Student: The target is DNA protection during starvation protein, from the Terrabacteria group.

Target sequence: MQKTNIDVKGILNKLVANHGVLYTKLHQHHWYVQGASFYTLHEKFEELFGSVDSNNDVIAERLIAIGGQPFSTLSEYLEHASIEEKPYTKKVSAEDMVASVVHDYRILRDELVEGIELTGEAGDDCTQDMLIGYKTEIDKNIWMLQAFLGQSPLEGE

Starting minibinder: NEERREAKRAILRILRELRTALRHAHLRAQQDGDPESAEVYQAKVREVREMQEEVRREIRALQ

A model of the two together, with the target as the first chain:
């Protein structure tokens, strides 16, 4: 029980760090996207970074509520995140940007699956409910972005 | 059974970290225009998922 509660806090804080990096990446895609899908993707990336920001606040505040301390600096995000970032030093296609977002959401989804399992073991129903709801949203986002790429939602799972 | 379940959950976490590393390798191979390597990494991503599913079944069997 005590070890499981530490593991829950750890996975929530991993999600916090990843959201911090992903927020910045979605702005990067939003600013740099070009081509026939510009208006659609410019708006979609903005919608997604708004969702990332709102969801991260929910996760961080739940982490506080269960006695944790969220990562709260850019250096902490970069140190602990699994999501990778890099500057654009050459043109990146709209399709490559969307593929990168699918890649990042699948990292988040895999962490959410672990969080759901850990909270179930801990008997933390409220945290588990939050994570299940967010996983449903992430699954929907993966489906829509895969559809943009001409792929079924589970291609690459 | 609790001790065995904890050990298997540690294995699941390690497999998730491995799968993340394989996802990064797959993306880098795609971006580098190396479809042969990308296919290899994508297959490994699936293989690790199958390992995770087996470990999950083992945890359930310890209920």
């Amino acid at each position: 029980m005590q070890k499981t509660n530490i593991d829950v806090k750890g996975i929530l804080n991993k999600l916090v760090a990843n959201h911090g990096v992903l927020y910045t990446k979605l702005h990067q895609h939003h600013w740099y996207v070009q081509g026939a899908s510009f208006y659609t993707l410019h708006e979609k990336f903005e919608e997604l970074f708004g969702s990332v920001d709102s969801n991260n606040d929910v996760i961080a505040e739940r982490l506080i509520a269960i006695g944790g301390q969220p990562f709260s600096t850019l250096s902490e995000y970069l140190e602990h995140a699994s999501i990778e970032e890099k500057p654009y030093t050459k043109k990146v296609s709209a399709e490559d940007m969307v593929a990168s977002v699918v890649h990042d959401y699948r990292i988040l989804r895999d962490e959410l699956v672990e969080g759901i399992e850990l909270t179930g073991e801990a008997g933390d129903d409220c945290t588990q409910d939050m994570l299940i709801g967010y996983k449903t949203e992430i699954d929907k986002n993966i489906w829509m972005l895969q559809a943009f790429l001409g792929q079924s939602p589970l291609e690459g799972e | 059974n609790e001790e065995r379940r904890e050990a298997k959950r540690a294995i699941l976490r390690i497999l998730r970290e491995l799968r993340t590393a394989l996802r990064h390798a797959h993306l880098r191979a795609q971006q580098d225009g190396d479809p042969e390597s990308a296919e290899v990494y994508q297959a490994k991503v699936r293989e690790v998922r199958e390992m995770q599913e087996e470990v999950r079944r083992e945890i359930r069997a310890l209920q």

All structures and binding outcomes here are computed, not measured.

What does L27F, in the binder's first helix, do?

Tutor: The modelled interaction gets stronger. Leucine rests against the target's H103, while phenylalanine also reaches A99 and S100. The broader ring probably covers this helical surface more fully. This design becomes the current lead.

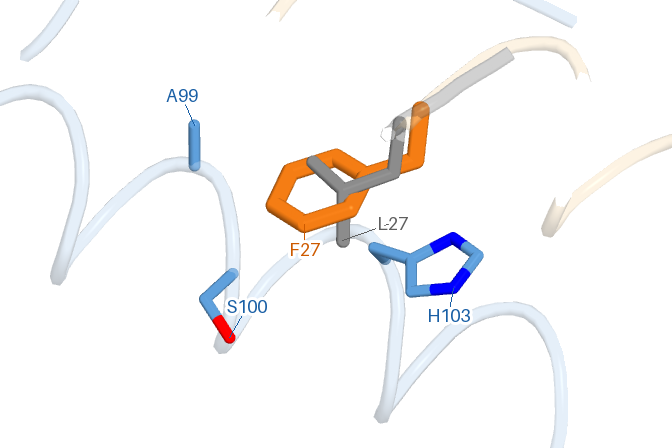
L27F beside target A99, S100 and H103, with the old side chain gray, the new one orange and target residues blue. These views use one predicted model apiece and draw its polar contacts as dashes; only those that persist from model to model count as bonds in the text.

Student: What about R13T/H24R/Q42L?

Tutor: It ranks lower and is set aside. In helix 1, T13 gains a hydrogen bond to target E114; in helix 2, L42 meets target G156 as glutamine does. Arginine at binder position 24 keeps the bond to the target's S82 backbone and forms a salt bridge with E84, but loses histidine's packing and hydrogen bond with H103. That loss may outweigh the new charge pair.

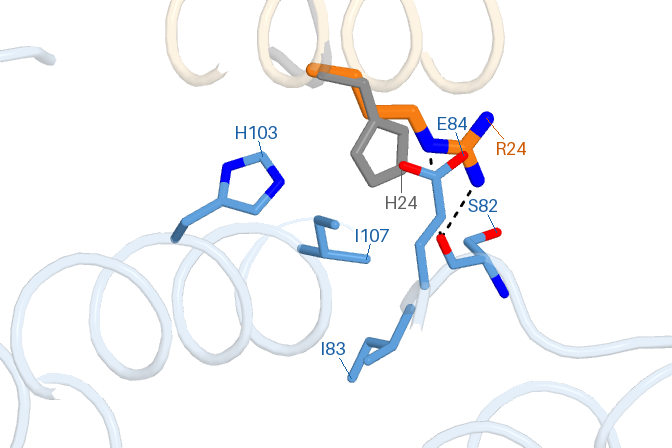
H24R with target S82, E84 and H103.

Student: And R13T/Q31M/Q42L?

Tutor: This one ranks higher and becomes the current lead. T13 hydrogen-bonds to target E114, which arginine only grazes. M31, in helix 1, lies against target D96, where glutamine makes little contact, and L42 stays against target G156. Since two replacements are shared with the previous design, keeping H24, adding M31 or both could explain the difference.

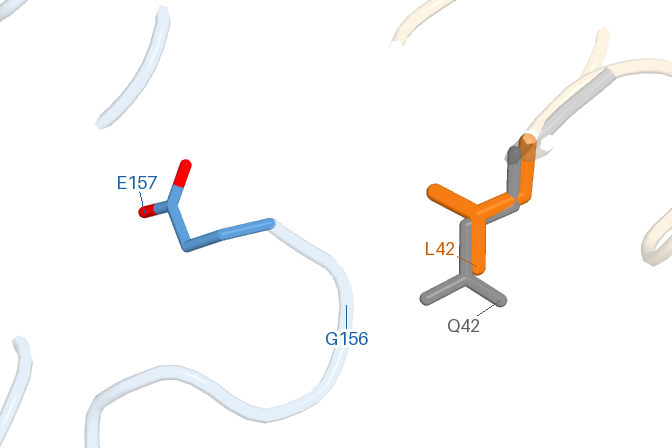
Q42L near target G156 and E157.

Student: How does T20F/R28H fare?

Tutor: The modelled interaction gets much weaker. In helix 1, F20 extends threonine's contact with target I107 to S82, D110 and E111, but the binder's T13 loses its hydrogen bond and its R16 loses some packing. H28 trades a salt bridge with target E84 for a hydrogen bond. Crowding by the ring and the lost charge pair are both plausible causes.

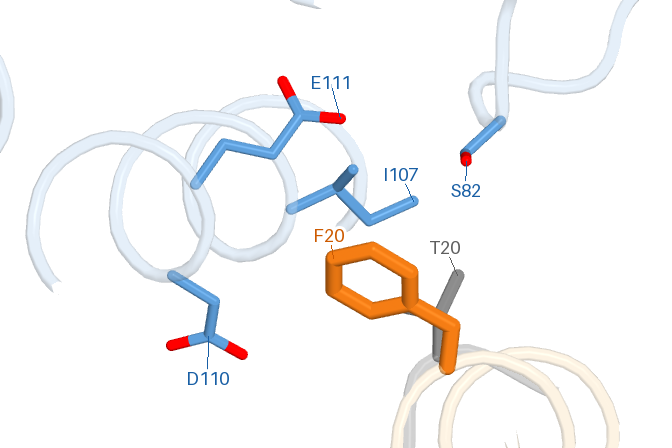
T20F among target S82, I107, D110 and E111.

Student: What happens with T13R/R19Y/M31Q?

Tutor: It is expected to hurt considerably. The two reversions give up the hold on target E114 from position 13 and most contact with target D96. Y19, in helix 1, hydrogen-bonds to target D110, but the binder's R23 loses its salt bridge to that residue. The blame cannot be pinned on one replacement.

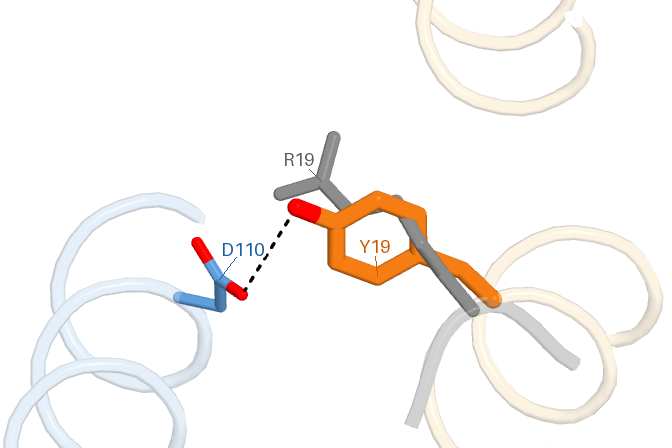
R19Y beside target D110.

Student: And R16Y/L42R/R49K?

Tutor: That is computed to be unfavorable. Y16, in helix 1, still lies across target D110, E111 and E114, but a hydrogen bond to E111 replaces arginine's salt bridges to both glutamates. In helix 2, R42 bonds to the backbone of target E157, while K49 loses an already faint contact there. Removing a positive charge from an acidic patch may contribute.

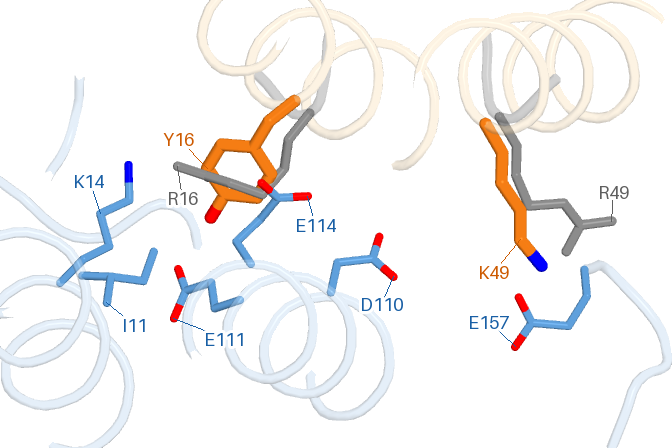
R16Y and R49K with target D110, E111, E114 and E157.

Student: What does L12A do on its own?

Tutor: The design ranks lower. This helix 1 leucine only brushes target E117, and alanine makes no lasting contact. The binder's R56 also loses its salt bridge to E117, although its R60 picks one up. Leucine may therefore matter indirectly, by supporting its neighbours.

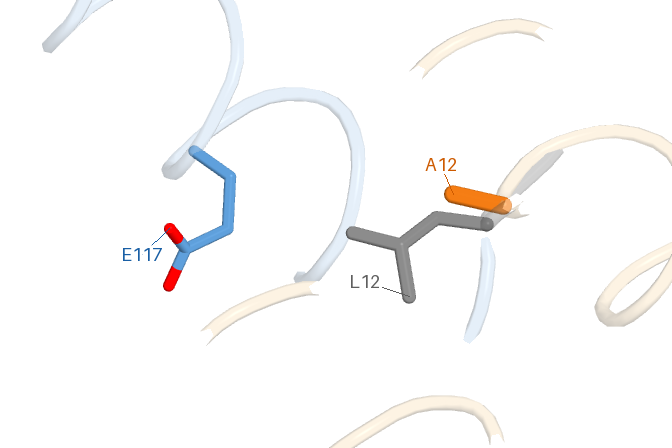
L12A near target E117.

Student: How about R5Y/R16Y?

Tutor: The ranking is about unchanged, so the current lead stays. Y5, early in helix 1, turns a glancing contact with target E121 into packing and a hydrogen bond. Y16 again swaps salt bridges for a hydrogen bond, and the binder's T13, T20 and R56 lose interactions. Gains and losses may cancel, so tyrosine at 16 is tolerable in this combination.

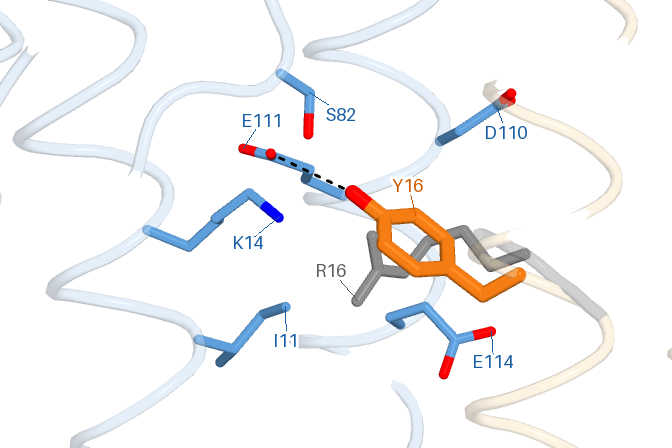
R16Y facing target D110, E111 and E114.

Student: What about R23K, which keeps the charge?

Tutor: The modelled interaction gets weaker. From helix 1, arginine bridges target D110 and E157, whereas lysine holds only D110. Arginine's longer reach and broad charged tip probably let it serve both, which seems worth its closeness to the target's positive R106 and R109.

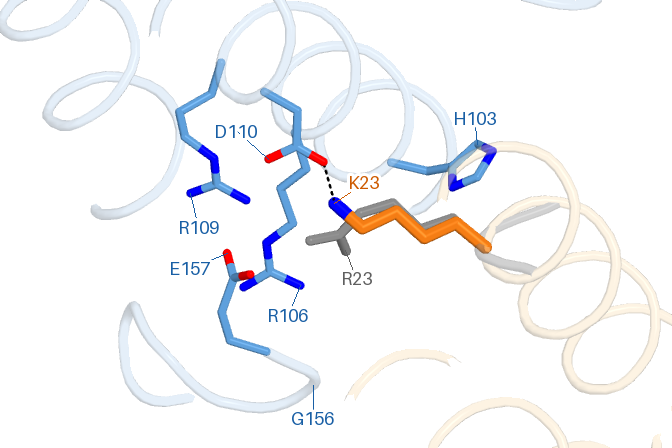
R23K amid target R106, R109, D110 and E157.

Student: And R60K?

Tutor: It makes essentially no predicted difference and is not kept. Neither side chain, near the end of helix 2, stays in contact with the target.

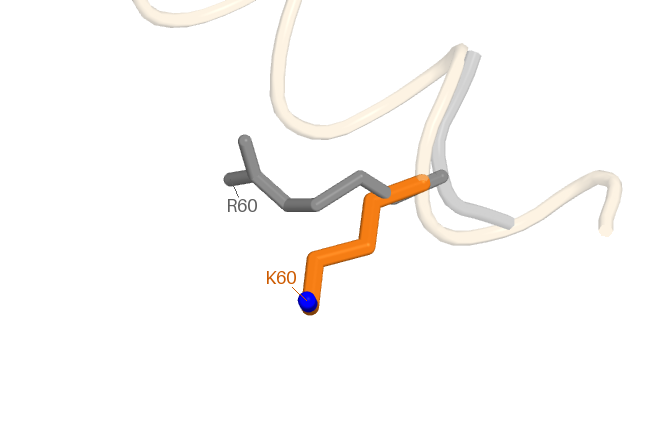
R60K, with no target residue close enough to be drawn.

Student: What comes of E2D/F27W/R28M?

Tutor: It ranks far lower. The binder cannot be placed reliably, so the new contacts are unknown. In the current lead, E2 hardly reaches target M1, F27 covers target A99, S100 and H103, and R28 pairs with target E84. Tryptophan could be too bulky, and methionine cannot form that salt bridge, but these remain guesses.

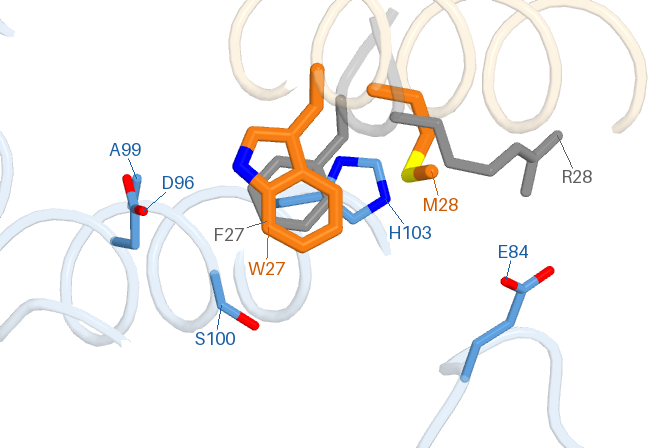
F27W and R28M with target E84, A99, S100 and H103.

Student: What is the effect of T13L?

Tutor: It is expected to hurt. Threonine nestles against target E114 and donates a hydrogen bond, while leucine has no hydroxyl and loses contact. Arginine also engages poorly here, suggesting that the position suits a short polar side chain.

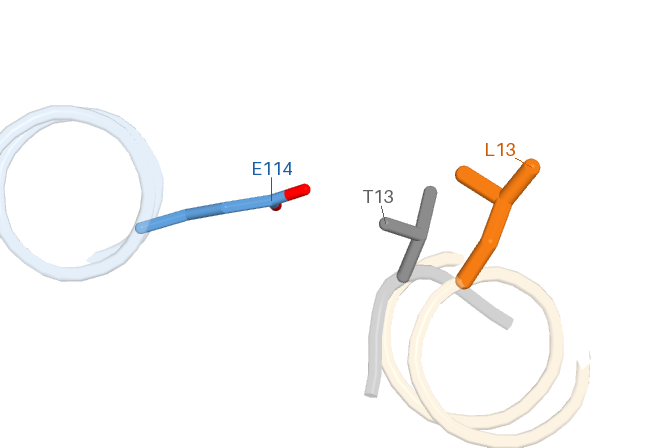
T13L beside target E114.

Student: And R56Q, in helix 2?

Tutor: The modelled interaction gets weaker. Glutamine still touches target E117 but cannot form arginine's salt bridge, so the charge appears to add something that contact alone does not.

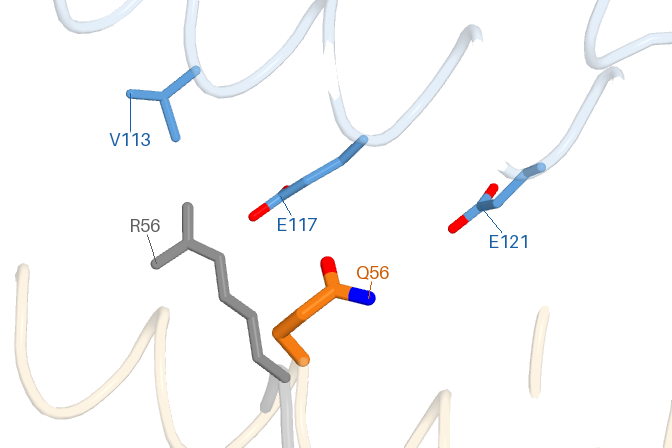
R56Q near target V113, E117 and E121.

Student: What about R46Y?

Tutor: That is computed to be strongly unfavorable. This helix 2 arginine lies along target E157 and hydrogen-bonds to its backbone. With tyrosine, no trustworthy binding arrangement emerges. A flexible, positive side chain may suit this acidic end of the target, though there are no new contacts to confirm the reason.

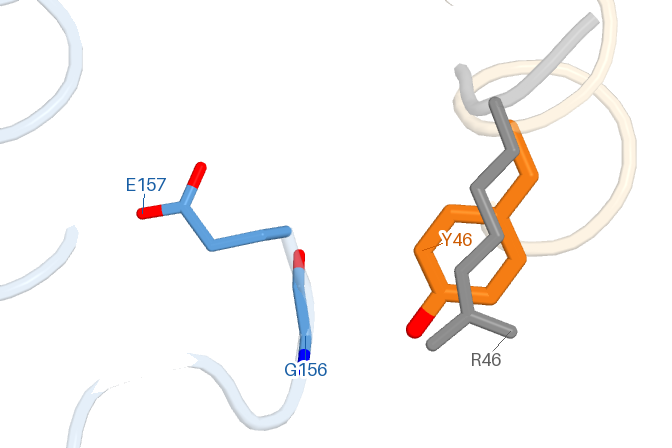
R46Y near target G156 and E157.

Student: How does R19K/H26N do?

Tutor: It ranks higher and becomes the current lead. R19 sits close to the like-charged target R109; K19 avoids that and settles against target D110 in a salt bridge. Position 26, also in helix 1, has no persistent target contact with either residue. The contacts point to lysine, but neither replacement is tested alone.

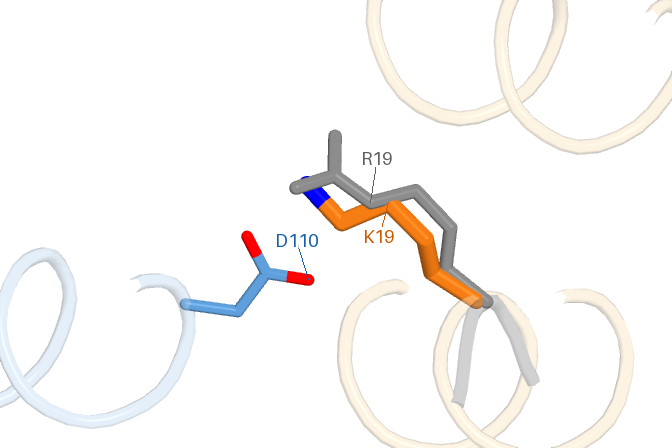
R19K beside target D110.

Student: And R16Y/R23K/L42P?

Tutor: The design ranks far lower. Y16 gives up the salt bridge to target E114, K23 loses the one to target E157, and P42 leaves target G156. Proline may also distort helix 2, since its backbone cannot donate a helical hydrogen bond. These effects cannot be separated here.

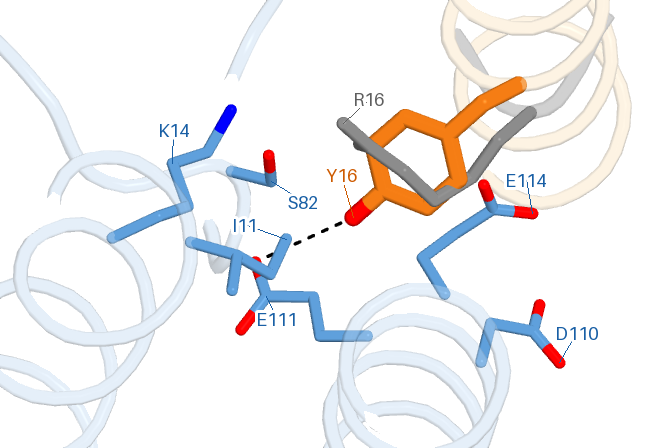
R16Y with target K14, D110, E111 and E114.

Student: What does R28F/R56Y do?

Tutor: The modelled interaction gets much weaker. F28 scarcely reaches target E84, and Y56 touches target E117 without pairing charges. Both salt bridges vanish, and the binder's T13 and R16 lose contacts too. Aromatic rings seem poor substitutes for arginine against these glutamates.

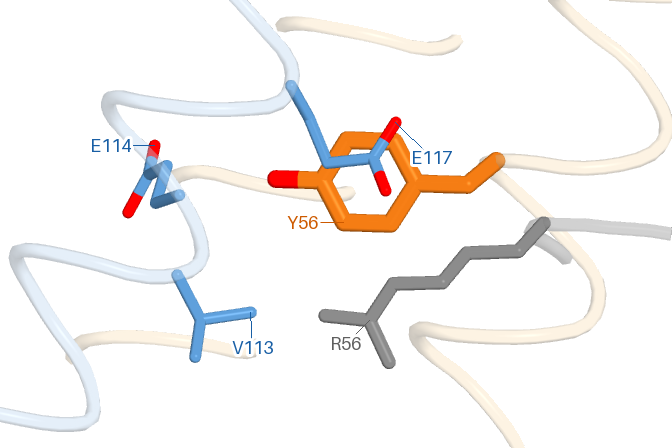
R56Y near target V113, E114 and E117.

Student: Which design is best overall?

Tutor: The one carrying R13T/R19K/H26N/L27F/Q31M/Q42L. It ranks far above the start, and its interface is predicted with confidence.

Final sequence: NEERREAKRAILTILRELKTALRHANFRAQMDGDPESAEVYLAKVREVREMQEEVRREIRALQ

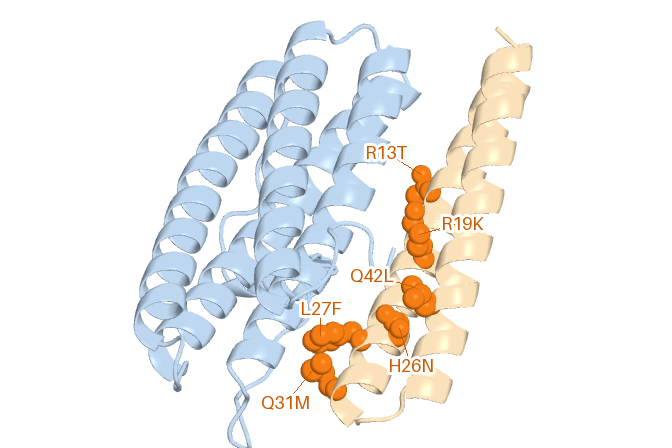
The final complex, with the target pale blue, the binder pale orange and side chains that differ from the start as orange spheres.

Student: So what does this target want from a binder?

Tutor: The predictions favor positive side chains matched to its acidic surface. Single replacements support arginine at binder position 23 for target D110 and E157, at 46 for the E157 backbone, and at 56 for E117. The best design also pairs its R9 with target E121, R16 with E114, K19 with D110 and R28 with E84, though their individual contributions are less certain.

Among the uncharged binder positions, the predictions favor phenylalanine at 27 over target A99, S100 and H103, threonine at 13 for target E114, and a supporting leucine at 12. With evidence only from combined replacements, they also favor H24 for target S82 and H103, a compact T20 against target I107, M31 against target D96 and L42 against target G156.

They argue against removing the charge at binder positions 28, 46 or 56, or assuming that lysine and arginine are interchangeable. Phenylalanine at 20, tryptophan at 27 and proline at 42 are also suspect, although each appears only alongside other changes.